# A Minibinder at the Surface of an Hcp1 Family Protein

The target is an Hcp1 family effector of the type VI secretion system from Acidobacteriaceae. The site lies mainly on its strands, with neighbouring loops and a helical patch, and mixes nonpolar surface with charged side chains. All structures and binding outcomes here are computed predictions, not laboratory measurements.

Target sequence: MAVDFFLELDEINGESKDAKHTDQITIQSFSWGARQHTSVSGTGGSGAGRATLADLMVTKEYDASSGPIYKALLLGTHIKTGVLSAVKSGGDGSAFLTISLGELFITSIQIGASNETPTESVTFSYNHIETAYMQQMENGQIQAKAPVIYDLKANQVS

The binder has 64 residues and meets the site through an N-terminal loop and two helices.

Starting design: QDLLDFYSPEELITMAENRFRRLEAAAEEARDNPGKAEVIEASLRFRIAGFIRFVIRALKKILQ

Backbone model:
């Protein structure tokens, strides 16, 4: 099953022609993760520390968004919101997974090319992340799952 | 420096129209599909905030 990814950034357009994600940034892949360091598993007097959340990394072809993204990196521009959507190819265009980010900065850009349209890797830091997932059941019914919300500045999970 | 310098006034108007249209479509989808509503609405508030900021800044840019 193929999946399309789209990124909407505050004040920056890409070139998507998707009907529900017009002018959003078309994303080839993304990578995100979080880790919890725990000392000695299962022993008394030990516990989990604060979780470490990675920057969001995306890969994309060079497009109309690339200039503004590069300028934002050079200036340290604060981007208030970003929404990454995962959409099943050939479906109704609704996202089954969204990753919504608050208070972003562009933390790195790497551009490369080899006889084709350049591609770039972009990383974002953020102070707020919210993931939301919608499961499509075998009977065709849709079941939204409660979002997981983390506010890095306040160190709060919901 | 303003990221909106990458866009002409005509492009800024089109960007506002397209972003507004997407917000309308998402709201309609959430209303028409209660099972999807919570997920759609979660991202929608981020998009609305971004849209409002965009319109204010685009207007300032056009009117300067």
């Amino acid at each position: 099953m193929a999946v399309d990814f789209f990124l909407e950034l505050d004040e920056i357009n890409g070139e998507s022609k998707d009907a529900k994600h017009t002018d959003q940034i078309t994303i080839q892949s993304f990578s995100w993760g979080a880790r919890q360091h725990t000392s000695v598993s299962g022993t008394g007097g030990s516990g989990a520390g604060r979780a470490t959340l990675a920057d969001l990394m995306v890969t994309k072809e060079y497009d109309a968004s690339s200039g503004p993204i590069y300028k934002a990196l050079l200036l340290g521009t604060h981007i208030k919101t970003g929404v990454l959507s995962a959409v099943k190819s050939g479906g109704d265009g609704s996202a089954f997974l969204t990753i919504s980010l608050g208070e972003l900065f562009i933390t790195s850009i790497q551009i490369g090319a080899s006889n084709e349209t350049p591609t770039e890797s972009v990383t974002f830091s953020y102070n707020h992340i919210e993931t939301a997932y919608m499961q499509q059941m075998e009977n065709g019914q849709i079941q939204a799952k409660a979002p997981v919300i983390y506010d890095l500045k306040a160190n709060q999970v919901s | 420096q303003d990221l909106l310098d990458f866009y002409s006034p005509e492009e800024l108007i089109t960007m506002a129209e397209n972003r507004f249209r997407r917000l309308e479509a998402a709201a309609e989808e959430a209303r028409d599909n209660p099972g999807k509503a919570e997920v759609i609405e979660a991202s929608l508030r981020f998009r609305i905030a971004g849209f409002i900021r965009f319109v204010i800044r685009a207007l300032k840019k056009i009117l300067q």

Each round makes substitutions in the current lead, the best design so far. Substituted positions always belong to the binder, and the residues they touch belong to the target.

## Helix 2 against the strands

Round 1 makes R47I in helix 2, where the arginine lies against target E8 and V83, forms a salt bridge with E8 and hydrogen-bonds to S85. Judged against the starting design, the predicted hold is far looser. No reliable pose emerges. Isoleucine offers nonpolar packing, but presumably cannot replace the polar bonds.

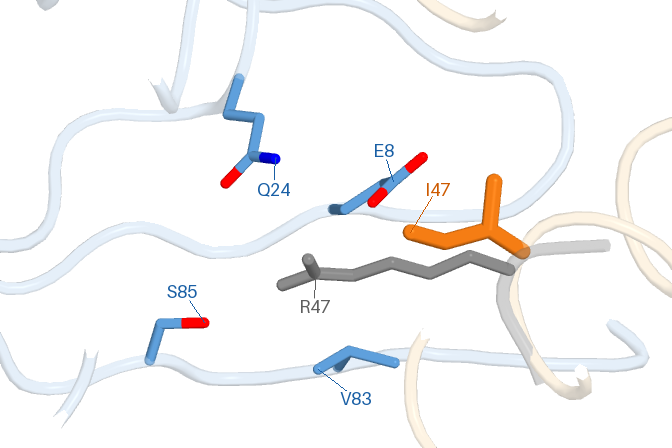
R47I overlaid on the earlier pose near target E8, V83 and S85, with the old side chain gray, the new one orange and target residues blue. Only one of the repeated predictions is pictured each time, with dashes for its possible hydrogen bonds; the description keeps to bonds found in a majority of the models.

Round 2 tests A42Y, replacing an alanine that grazes target E130 and A132. The substitution seems to diminish predicted affinity. The tyrosine reaches target P147, but its ring may be too bulky for this spot.

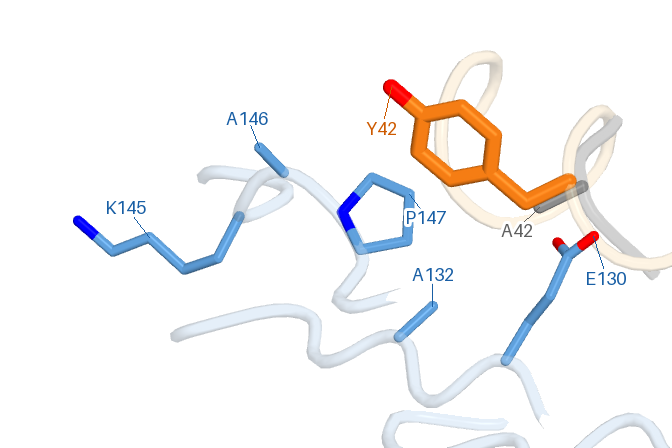
A42Y beside target E130, A132 and P147.

Round 3 brings F46Q to a ring that rests on target T81, S100, L101, H128 and E130. In this variant, the modelled hold is much weaker. The binder cannot be placed with confidence, suggesting that a flexible amide is a poor replacement for a broad aromatic face.

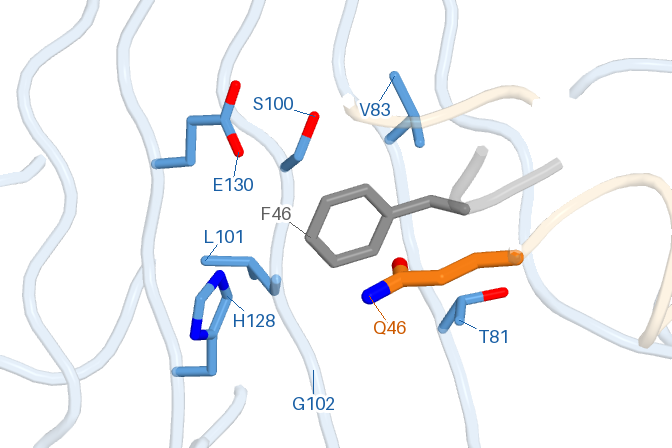
F46Q among target T81, S100, L101, H128 and E130.

Round 4 revisits the alanine near target E130 and A132 with A42S. Against the starting design, still the current lead, the computed hold is firmer. The serine hydrogen-bonds to E130, while elsewhere binder E38 gains contact with target P147 and binder R22 leaves target H21. A hydroxyl probably suits this position by engaging the carboxylate with little added bulk. A42S is carried forward.

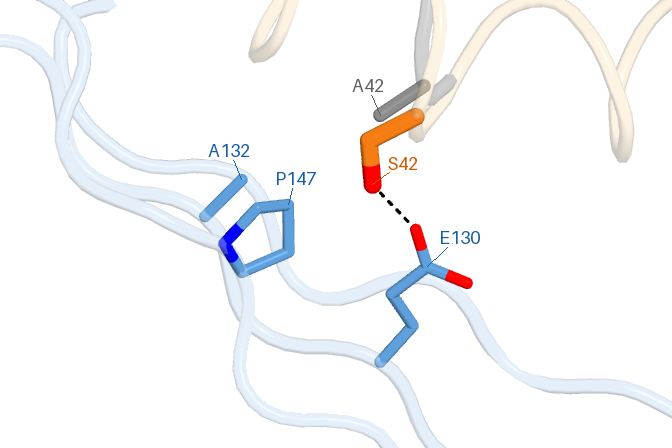
A42S beside target E130, A132 and P147.

## Contacts along both helices

Round 5 makes R19M in helix 1, where the arginine hydrogen-bonds to target N13 and the backbone of L9 and I12. The substitution is predicted to diminish affinity sharply. No dependable pose remains, plausibly because methionine, although long, has no side-chain hydrogen-bond donor.

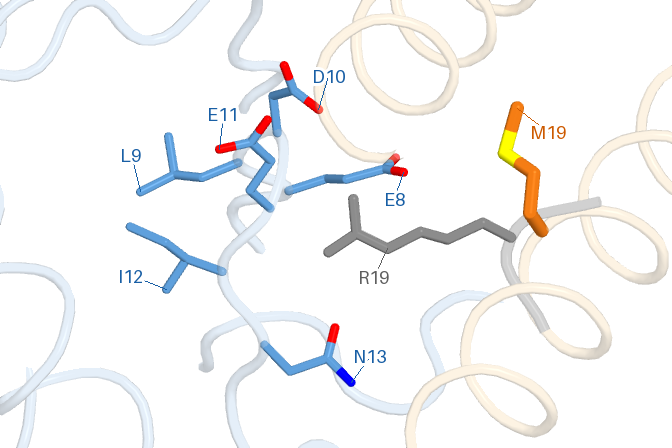
R19M overlaid on the earlier pose near target L9, I12 and N13.

Round 6 combines F46H/R57Q. The phenylalanine covers the patch around target T81 and L101, and the arginine forms a salt bridge with target E11. In this variant, the predicted hold is weaker. Histidine keeps T81 and S100 and hydrogen-bonds to E130, but gives up L101, G102 and H128; glutamine only brushes E11. Reduced packing, the lost charge pair or both could be responsible.

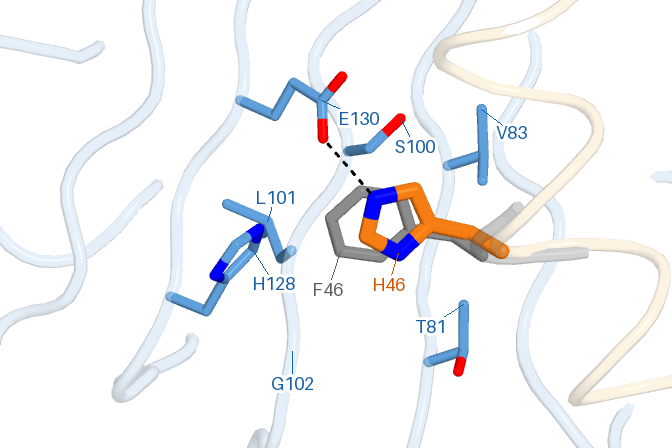
F46H among target T81, S100, L101 and E130.

Round 7 puts R47D in place of the arginine that engages target E8, V83 and S85. Compared with the current lead, the modelled grip is far looser. The binder's placement becomes uncertain. Aspartate probably forfeits the arginine's bonds, as isoleucine would, and may also repel E8.

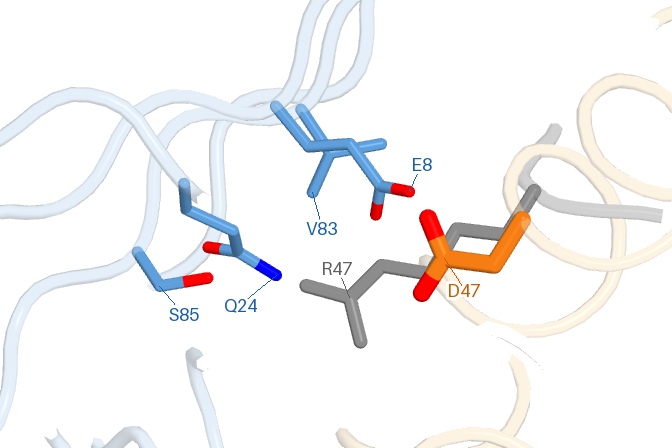
R47D near target E8, Q24, V83 and S85.

Round 8 makes V39I in helix 2, where valine sits against target A132, M134 and A144. The substitution seems to enhance computed affinity. Isoleucine keeps A132 and M134, leaves A144 and reaches F96, L97, T98 and Y133. Its extra carbon appears to fill this largely nonpolar patch better, outweighing a lost backbone hydrogen bond between binder G35 and target A144. V39I joins A42S in the current lead.

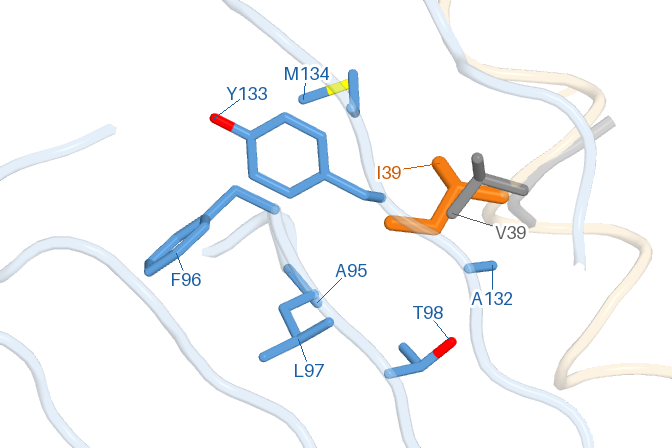
V39I among target F96, L97, T98, A132, Y133 and M134.

Round 9 pairs E38Q/R53M. The glutamate touches target P147, while the arginine forms a salt bridge with target E11, hydrogen-bonds to H78 and leans on K80. The predicted hold is essentially unchanged. Both new side chains merely skim the target, so the old contacts may contribute little, although opposing effects could cancel. Neither substitution is kept.

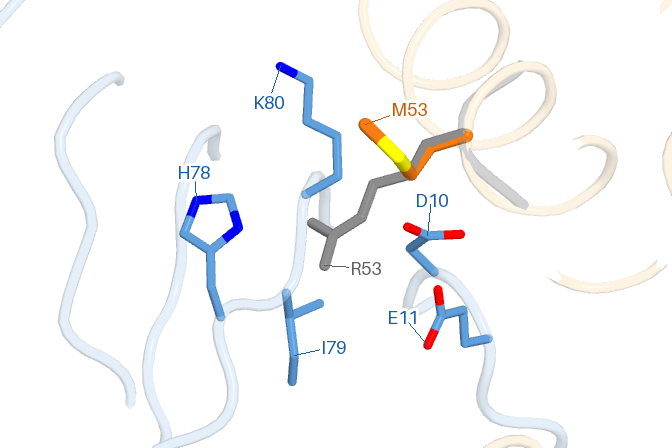
R53M near target D10, E11, H78 and K80.

## The N-terminal loop and the helical patch

Round 10 introduces L3E at a loop leucine nestled among target I12, P68, K71, A72 and T77. Judged against the current lead, the computed hold is much looser. Glutamate retains some packing and hydrogen-bonds to T77, but loses K71 and A72 and lies close to E11. The likely cost is a negative charge placed in a mostly nonpolar setting beside another acid.

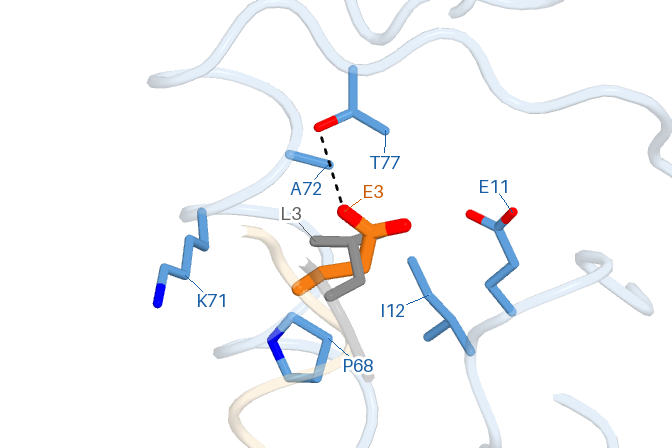
L3E among target E11, I12, P68, K71, A72 and T77.

Round 11 tests F6M/G50D. The loop phenylalanine lies on target G67, P68 and K71, and the helix 2 glycine lightly touches target D10, K80 and T81. The pair is predicted to diminish affinity greatly. Methionine loses G67, aspartate sits near the acidic E8 and D10, and the pose shifts, with binder R19 losing its hydrogen bonds to the target. Charge repulsion is a plausible cause, but neither substitution is tested alone.

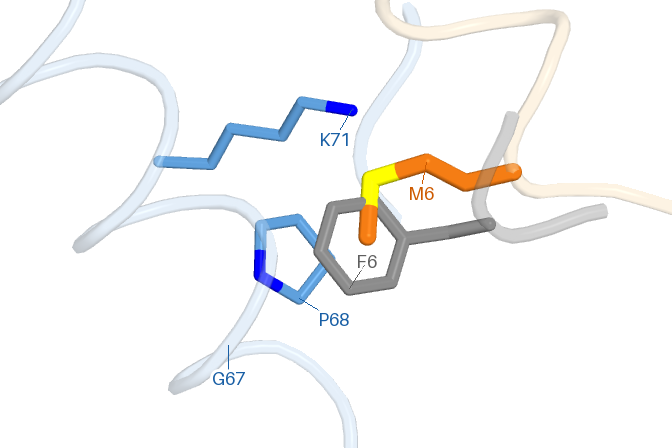
F6M against target G67, P68 and K71.

## The flanking loops and the strand face

Round 12 makes E29R/G35K. The helix 1 glutamate pairs with target K20 and hydrogen-bonds to S94 near D92; the helix 2 glycine grazes target M134, I142 and A144. In this variant, the expected hold is far weaker. With no trustworthy pose, repulsion from K20 and crowding at binder position 35 remain possibilities that cannot be separated.

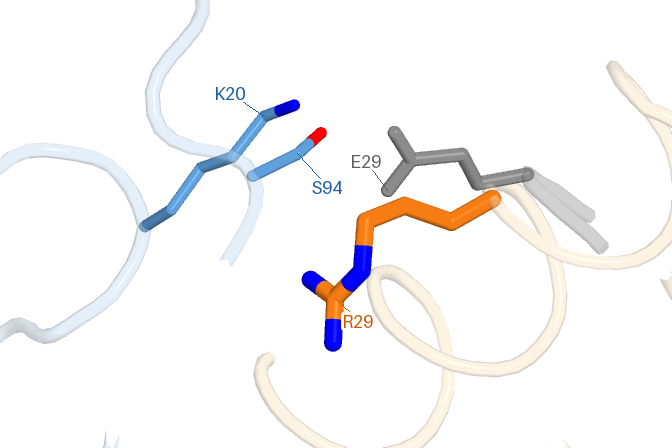
E29R overlaid on the earlier pose near target K20 and S94.

Round 13 tries K36Y. The lysine forms a salt bridge with target D92, hydrogen-bonds to S94 and lies along S94, M134 and I142. Relative to the current lead, the predicted grip is much looser. Tyrosine keeps only M134 and I142, and among changes elsewhere, binder R53 loses its salt bridge with target E11. Lysine probably fits because its hydrocarbon stem and charged tip each find suitable partners.

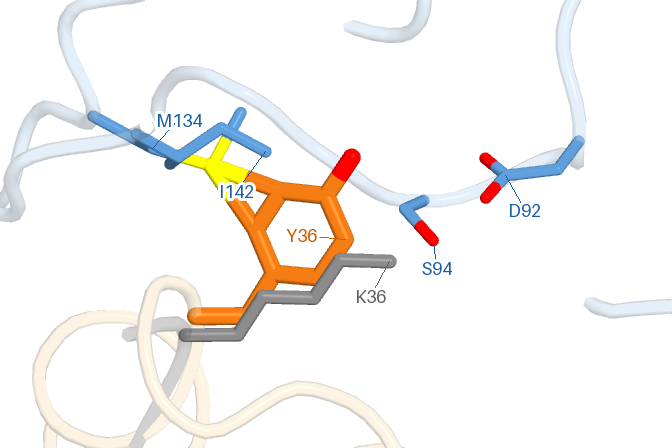
K36Y beside target D92, S94, M134 and I142.

Round 14 applies R47L to the arginine facing target E8, V83 and S85. The substitution seems to diminish modelled affinity severely. As with isoleucine and aspartate, no reliable pose is found. Together these variants suggest that the position needs arginine's combination of reach, positive charge and hydrogen bonding.

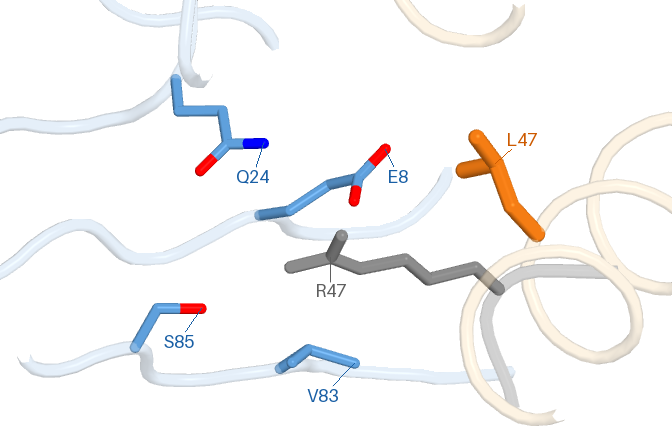
R47L overlaid on the earlier pose near target E8, V83 and S85.

Round 15 combines F6Y/E29D, altering the ring on target G67, P68 and K71 and the glutamate bonded to target K20 and S94. The variant's computed hold is weaker. Tyrosine retains only P68, and aspartate keeps the K20 salt bridge without the S94 bond. Either the added hydroxyl or the shorter acid may disturb a close fit.

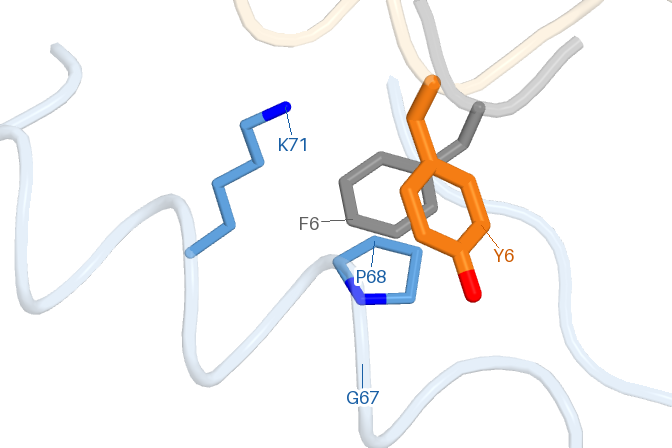
F6Y against target G67, P68 and K71.

Round 16 makes E38L/R53H, replacing the glutamate on target P147 and the arginine that engages target E11, H78 and K80. Judged against the current lead, the predicted hold is firmer. Leucine settles on A144, while histidine hydrogen-bonds to D10 and E11 and stays against K80. Target A144 also regains its backbone hydrogen bond with binder G35 and its contact with binder I39. Unlike the side chains of E38Q/R53M, both remain engaged, which may explain the gain, though neither can be credited alone. Both are carried forward.

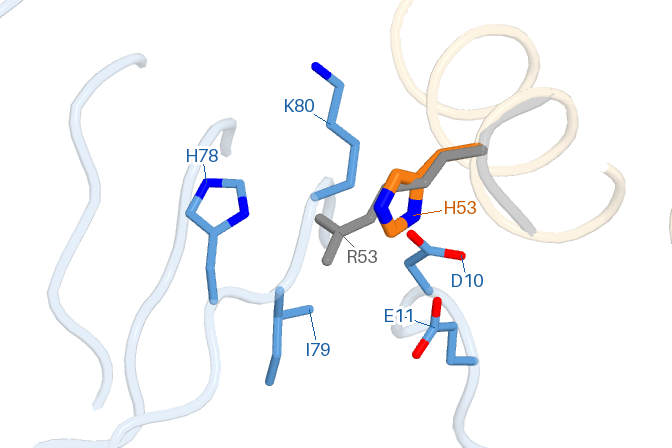
R53H near target D10, E11, H78 and K80.

Round 17 tests G50R at the glycine that skims target D10, K80 and T81. The substitution is expected to diminish affinity steeply. There is no dependable pose to explain why. Since the variant with aspartate here also fares poorly, lack of room may matter more than the sign of the charge.

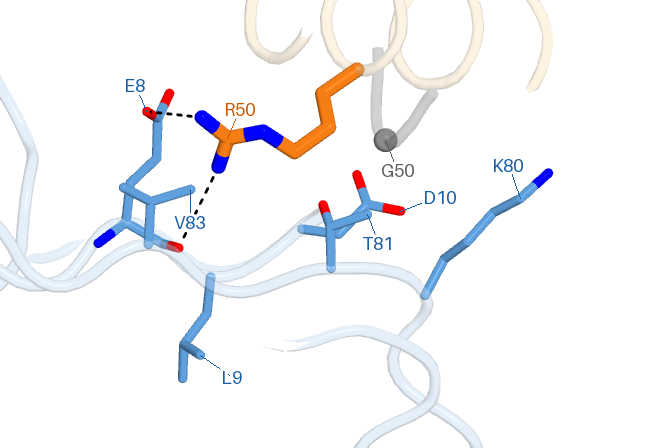
G50R near target E8, D10, K80 and T81.

## What the target favors

The best design is the lead from round 16, carrying E38L/V39I/A42S/R53H. It is predicted to bind far better than the starting design, and its interface is modelled with confidence.

Final design: QDLLDFYSPEELITMAENRFRRLEAAAEEARDNPGKALIIESSLRFRIAGFIHFVIRALKKILQ

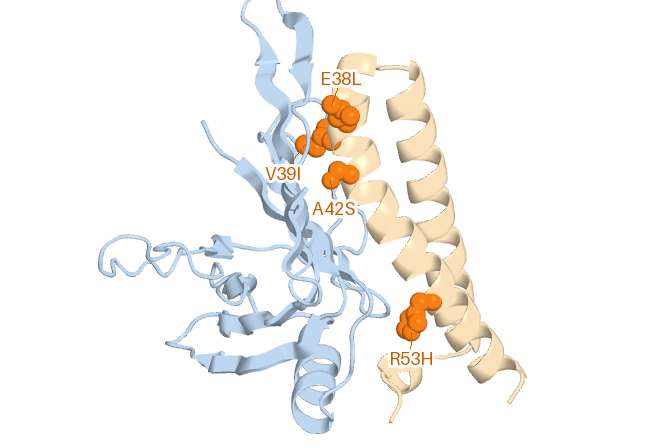
The whole final complex, with the target pale blue, the binder pale orange and side chains that differ from the start as orange spheres.

The predictions favor an interface carried by both polar and nonpolar anchors. Binder R47 pairs with target E8, binder R19 donates hydrogen bonds to the target backbone at L9 and I12, and binder K36 reaches target D92. Binder L3 supplies an aliphatic side chain to the helical patch, and binder F46 lays a broad aromatic ring on the strands.

Around these anchors, the predictions favor isoleucine at binder position 39 and a small hydrogen-bond donor at 42. Leucine at 38 and histidine at 53 are supported as a pair, and the case for keeping binder F6, E29 and G35 likewise rests on paired substitutions. They disfavor replacing the basic anchors with uncharged or acidic residues, making binder position 3 acidic or 46 polar, placing a large ring at 42, and trading the glycine at 50 for a larger, charged residue.